# Minibinder design against dUTP diphosphatase

The target is dUTP diphosphatase from Thermodesulfobacteriota.

Target sequence: MKIRVWRKDPRARLPERASEGAVGFDLFALEDQEIPPAEPTFVRTGLVIQTERPYALFIFPRSSLFRKKGLIFPHSAGVIDFDYCGEEDELKILVLNLRGEVVKVAAGERLAQMVLLGVAPEVELEEVSGPPAENSRGGFGSTGGYR

Starting binder sequence: GELIFEKITKFKDAQTGKEVELPMRLYPADESERANGAVAVLEFYYPPNGALKTIYVVEEDGKFYVTTDPNDPDAEYKPLAEMFADALRAYKNR

In silico complex, binder last:
């Protein structure tokens, strides 16, 4: 499977697996940046990435993000829409600084990881007027079928 | 518990272009949280996806620190942002 990666900014570093067994790819900060306390801040990557259904791109914190930087993802994870891949659709890392002082991010620093996950390719929502299941606590056969 | 302090920040979602409000709320630790050494908690609610995150506030030598895991013996503690620290200090001195 191939994904298309455009370095919109020539300083951008391509995503890298941390090891042969890594599930995700490291994402790097594009430039030096200061993250003010208690202020949600986007860190640039300089990348535009296109995936194809059913594989969506997700951005997670690295396990060391809080430990090393005092930063968290206030949204828990970045979910990158399939159509977020145009000229202006730079991939950005949303962080929140929980420290009492400015946190400095250096160009080329690993802040996050990206993972490709399979999602349902086409989902239609059907609103129903009651519980979708007939019997959530009895066996399926309680109404005439066998479980 | 009683809300000690709330900061609502606003930022533009990079994908949708829509403004997001992120409430950050400081509460006194409940009984369970105090059992784990916390004096307060910070809660963050992210409305677009409904995520709720809780960060634990501990006190050492009159200073406040945050951690994601107060029960981890290798847990890292970072100084609490001063606006929350000031509010917590005022609350404790009531």
């Amino acid at each position: 499977m191939k994904i298309r990666v455009w370095r919109k900014d020539p300083r951008a570093r391509l995503p890298e697996r941390a090891s042969e067994g890594a599930v995700g790819f490291d994402l790097f900060a594009l430039e030096d940046q200061e993250i003010p306390p208690a202020e949600p801040t986007f860190v640039r990557t300089g990348l535009v990435i296109q995936t194809e259904r059913p594989y969506a791109l997700f951005i997670f914190p690295r396990s060391s993000l809080f430990r090393k930087k005092g930063l968290i993802f206030p949204h828990s994870a970045g979910v990158i829409d399939f159509d977020y891949c145009g000229e202006e659709d730079e991939l950005k890392i949303l962080v929140l600084n929980l420290r009492g002082e400015v946190v400095k991010v250096a160009a080329g620093e690993r802040l996050a990881q990206m993972v490709l996950l399979g999602v349902a390719p086409e989902v239609e929502l059907e609103e129903v007027s009651g519980p979708p299941a007939e019997n959530s606590r009895g066996g399926f056969g309680s109404t005439g079928g066998y479980r | 518990g009683e809300l000690i302090f709330e900061k609502i920040t606003k930022f533009k979602d990079a994908q949708t272009g829509k403004e997001v409000e992120l409430p950050m709320r400081l509460y006194p630790a409940d009984e369970s949280e105090r059992a784990n050494g916390a004096v307060a908690v910070l809660e963050f609610y992210y409305p677009p996806n409904g995520a709720l995150k809780t960060i634990y506030v501990v006190e050492e030598d009159g200073k406040f620190y945050v951690t994601t895991d107060p029960n981890d013996p290798d847990a890292e503690y970072k100084p609490l942002a001063e606006m929350f620290a000031d509010a917590l200090r005022a609350y404790k001195n009531r």

All structures and binding outcomes described here are computed predictions, not measurements.

## The fourth strand and the target loop from I72 to S76

The first step, K53Y, leaves the calculation about where it stands with the starting design. K53 sits on the binder's fourth strand and rests against target I72, and the tyrosine touches that same residue. Elsewhere, binder L22 picks up a contact with target P40. The aromatic ring finds no partner that lysine lacks, and the starting design remains the running best.

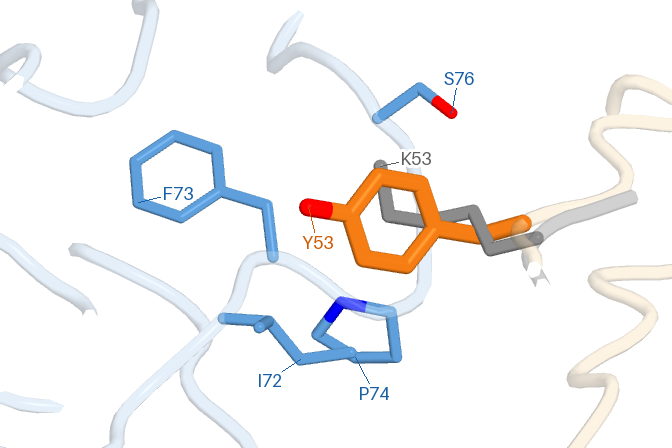
K53Y beside target I72, F73, P74 and S76, with the old side chain in gray, the new one in orange and the target's residues in blue. These views use one predicted model apiece and draw its polar contacts as dashes; the description keeps to bonds found in a majority of the models.

At the same position, K53H is favored by the calculation. Where lysine meets only target I72, histidine also lies against P74 and S76, and it forms hydrogen bonds to S76 and the backbone of F73. Around it, binder L22 gains target L96 and binder A51 gains target H75, while binder I55 loses target I72.

Histidine's compact ring has nitrogens that can donate or accept hydrogen bonds. Since tyrosine brings no gain, the likely advantage is the placement of these polar atoms against the target loop, more than the presence of a ring. K53H is carried forward.

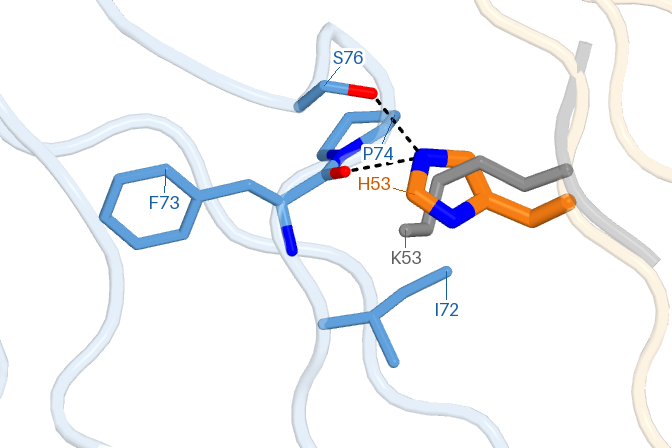
K53H with target I72, F73, P74 and S76.

## The loop facing target F66, and the binder's first strand

The next step is K78I, which the calculation treats as roughly equal to the running best. In that design, K78 lies in a binder loop and touches only target R99. Isoleucine keeps this contact and adds target F66 and G70. However, binder V66 loses target L98, and the backbone hydrogen bond between binder P79 and target G100 disappears. The gains and losses may cancel, and the mutation is not kept.

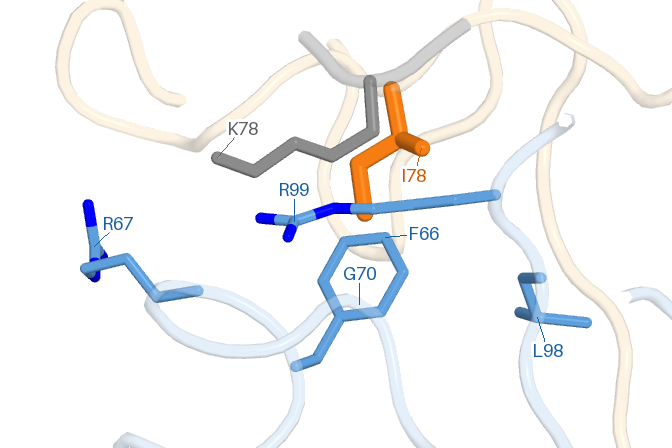
K78I among target F66, R67, G70, L98 and R99.

The calculation strongly favors K78F. Like isoleucine, phenylalanine extends the contact from target R99 to F66 and G70, but this time nothing is lost elsewhere. A flat ring plausibly suits this surface: it can lie against another aromatic ring, approach a glycine backbone closely and cover the hydrocarbon part of an arginine. The running best now carries K53H+K78F.

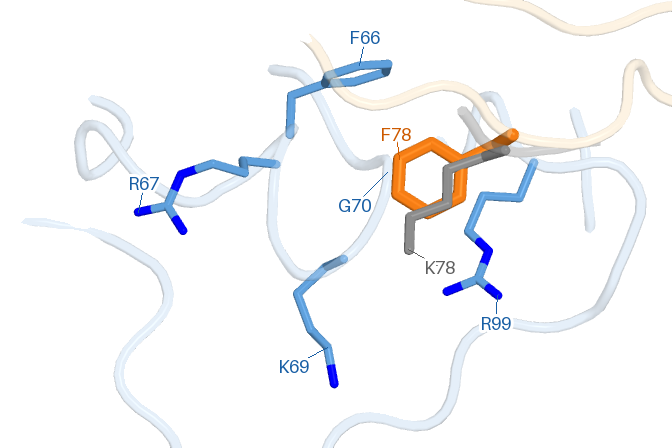
K78F with target F66, R67, K69, G70 and R99.

L80A, further along the same binder loop, is neither favored nor disfavored. Leucine only grazes target G100, and so does alanine. A side chain this peripheral appears to contribute little to predicted binding, which would explain why shortening it costs so little. The running best keeps L80.

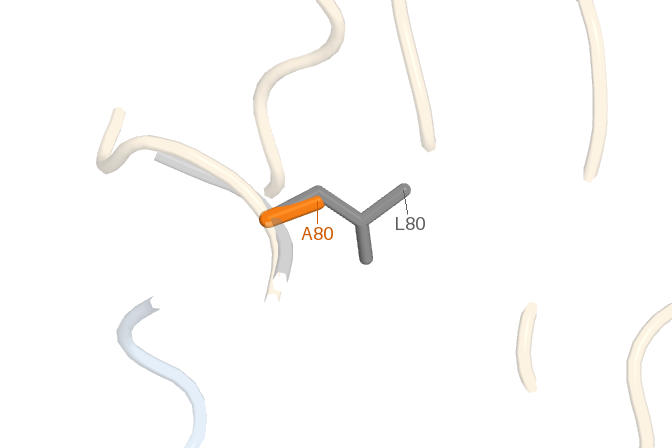
L80A in the binder, with no target residue near enough to be drawn.

Back at position 78, F78L is disfavored by the calculation. Leucine touches target F66, G70 and R99, just as phenylalanine does, but binder H53 loses target I72 and binder V66 loses target L98. Having the same neighbors does not guarantee the same fit. A branched aliphatic group probably covers this patch less well than a ring, and F78 stays.

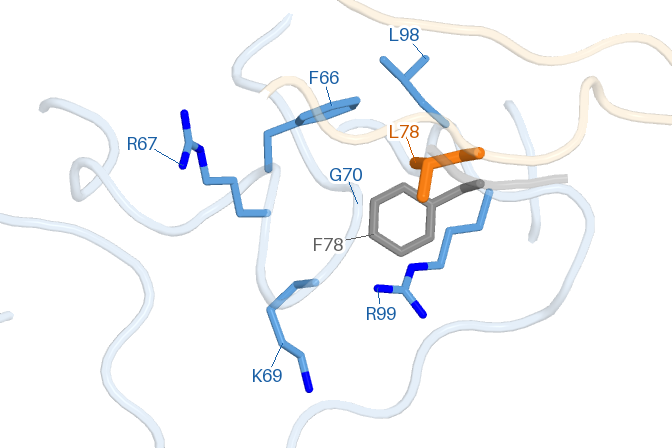
F78L surrounded by target F66, R67, K69, G70, L98 and R99.

On the binder's first strand, the calculation disfavors F11Y. Either ring sits against target P40, F42 and L94, a nonpolar group of side chains. With tyrosine, binder Q15 loses its packing against target D81, and binder Y46 loses target L94. One reasonable inference is that the added hydroxyl is a poor match for this greasy site, where it makes no hydrogen bond to the target. F11 is retained.

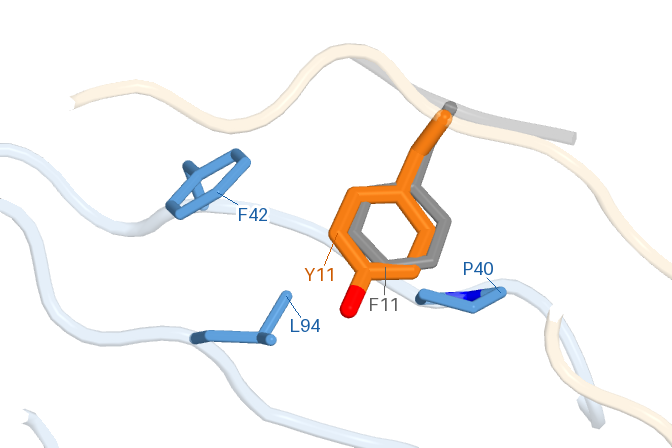
F11Y against target P40, F42 and L94.

F78D, in the loop again, is strongly disfavored. Aspartate forms a salt bridge with target R99 but gives up the contacts that phenylalanine makes with target F66 and G70. Pairing an acid with a nearby arginine can look attractive, yet charged groups pay a price for shedding water. Here the ion pair seems far from enough to replace the ring's packing, so the running best is unchanged.

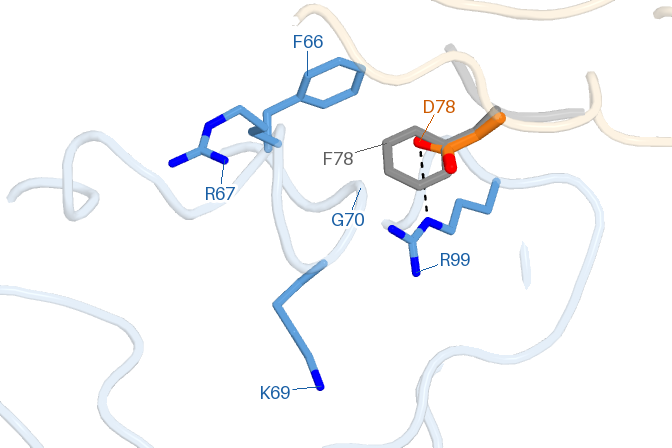
F78D near target F66, R67, K69, G70 and R99.

The step to F78V is disfavored as well. Valine still reaches target F66 and R99 but no longer meets G70. As with leucine, binder H53 loses target I72 and binder V66 loses target L98. Hydrophobic character alone apparently cannot stand in for the reach and shape of phenylalanine, which remains in place.

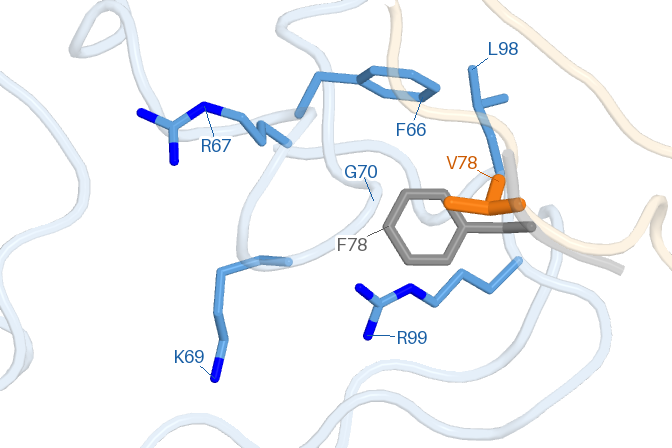
F78V alongside target F66, R67, K69, G70 and R99.

## Loop alanines near target F42 and R99

A14F makes no appreciable difference to the calculation. In the loop after the binder's first strand, alanine touches target F42, and phenylalanine spreads onto target Y84, L91 and K92 as well. Neighboring binder Q15 loses its packing against target D81. The contacts do not clearly explain why the wider footprint brings no benefit. The running best keeps A14.

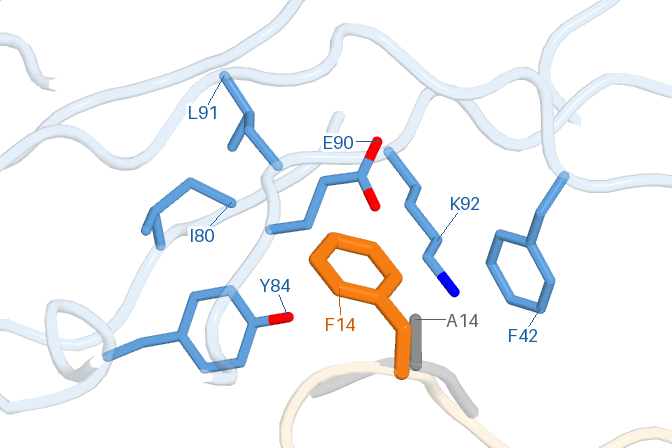
A14F with target F42, I80, Y84, E90, L91 and K92.

With A81Q, the design again comes out about level with the running best. This loop alanine only brushes target P37, R99 and G100. Glutamine settles against target A38, L98, R99 and G100 and forms hydrogen bonds to the backbone of N97 and R99.

Other contacts drop out, however: binder K7 with target A38, binder T9 with target P40, and binder V66 with target L98. The local gain may be offset by these losses, which is a reason to judge a mutation across the whole interface. A81 stays.

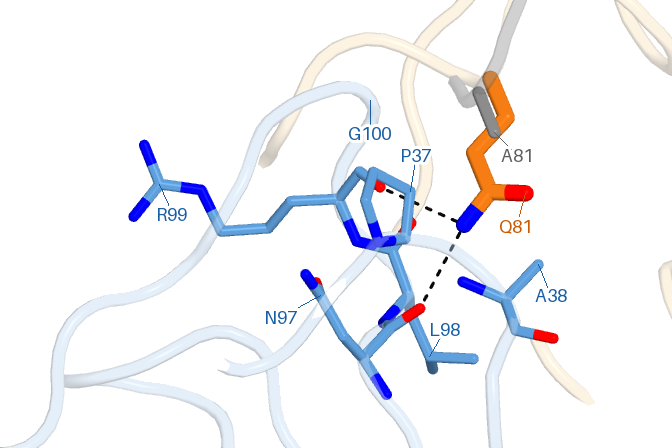
A81Q among target P37, A38, N97, L98, R99 and G100.

## The third strand and target L96

F44V, on the binder's third strand, is strongly favored by the calculation. Phenylalanine contacts target L96 and L98, whereas valine contacts only L96. Binder F84 gains target A38, while binder Q15 loses its packing against target D81 and binder Y46 loses target L94.

These contacts alone do not account for so large a gain. Valine is well suited to β-strands, and removing a bulky ring might let the surrounding surfaces fit together with less crowding, though both explanations are conjecture. The running best becomes K53H+K78F+F44V.

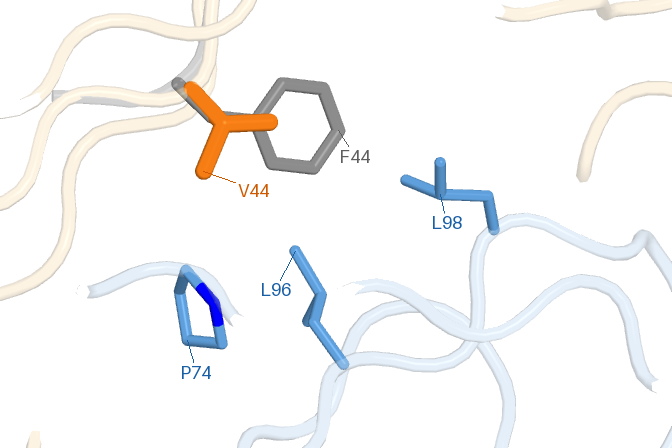
F44V facing target P74, L96 and L98.

## The loop before the second helix

On this background, the calculation shows no clear preference between F78H and the running best. Histidine preserves phenylalanine's contacts with target F66, G70 and R99 and adds hydrogen bonds to the backbone of target F66 and R67. Binder F84 loses target A38.

Histidine holds its own where leucine, valine and aspartate fall short, which supports the idea that a flat ring matters here. Its extra hydrogen bonds bring no net advantage, and F78 is kept.

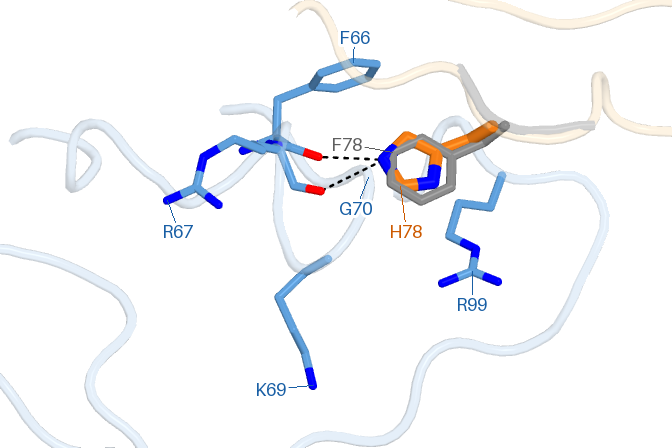
F78H with target F66, R67, K69, G70 and R99.

A81T is about neutral in the calculation. Alanine has only glancing contact with target P37, L98, R99 and G100, while threonine forms a hydrogen bond to the backbone of R99. Meanwhile M83 and F84, on the binder's second helix, both lose target A38. As with glutamine, new polar bonding seems to be traded for packing elsewhere, and the mutation is not carried forward.

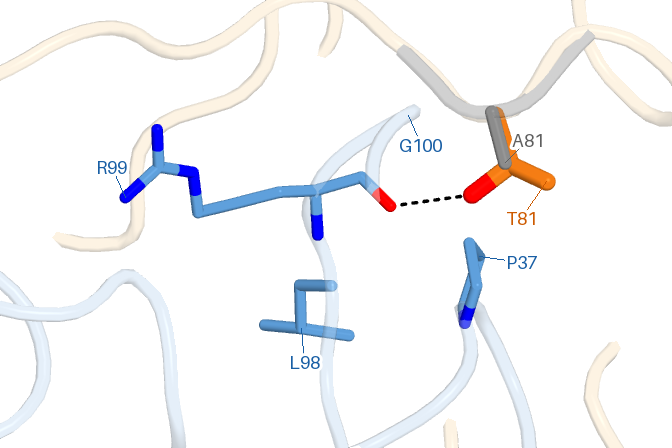
A81T beside target P37, L98, R99 and G100.

P79Q leaves predicted binding essentially unchanged. Proline and glutamine each make the same backbone-to-backbone hydrogen bond with target G100. Because that bond uses main-chain atoms, the identity of the side chain probably matters little to it. The running best retains P79.

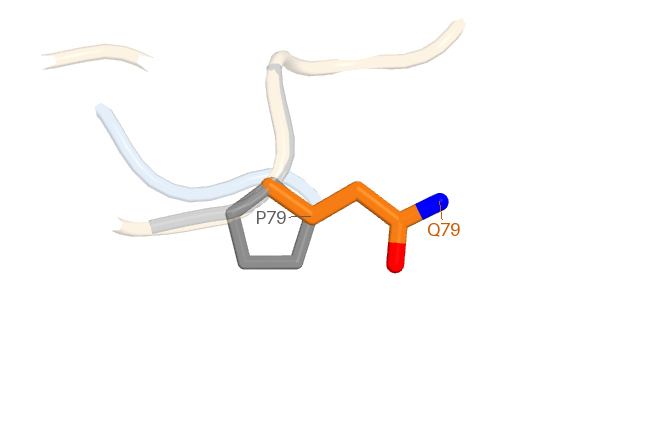
P79Q in the binder, with no target residue within drawing distance.

## The interface as a whole

The best design overall carries F44V+K53H+K78F and is strongly favored over the start, with a confidently predicted interface.

Final binder sequence: GELIFEKITKFKDAQTGKEVELPMRLYPADESERANGAVAVLEVYYPPNGALHTIYVVEEDGKFYVTTDPNDPDAEYFPLAEMFADALRAYKNR

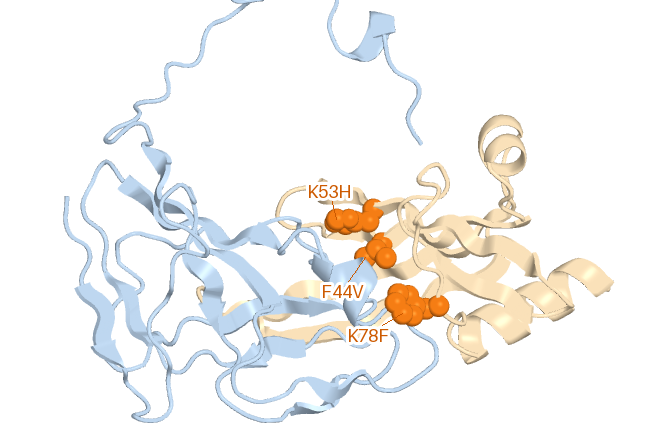
The whole final complex, with the target in pale blue, the binder in pale orange and the side chains that differ from the start as orange spheres.

In the model, the binder's strands cover a largely nonpolar surface of the target. Binder F11 meets target P40, F42 and L94, while binder L22, M24 and V44 gather on target L96. Hydrogen bonds to the target's backbone accompany this packing, from binder Q15 to target V79 and D81, from binder N49 to target H75, and from binder P79 to target G100. Binder positions 15, 22, 24 and 49 are never varied, so their side-chain preferences remain open.

The predictions favor a compact, hydrogen-bonding ring at binder position 53, where histidine in the final model bonds to target S76 and the backbone of F73 and P74. At binder position 78 they favor a flat ring against target F66, G70 and R99, with phenylalanine and histidine about equal. They prefer the small, nonpolar valine to phenylalanine at binder position 44, and phenylalanine to tyrosine at position 11.

By the same predictions, the binder should avoid a hydroxyl on the ring at 11, a bulky ring at 44, and an aliphatic or charged side chain in place of the ring at 78. The substitutions tried at 14, 79, 80 and 81 change little, even when they add contacts. For this target, the calculation appears to favor side chains whose shape and polarity fit their site over those that simply touch more of it.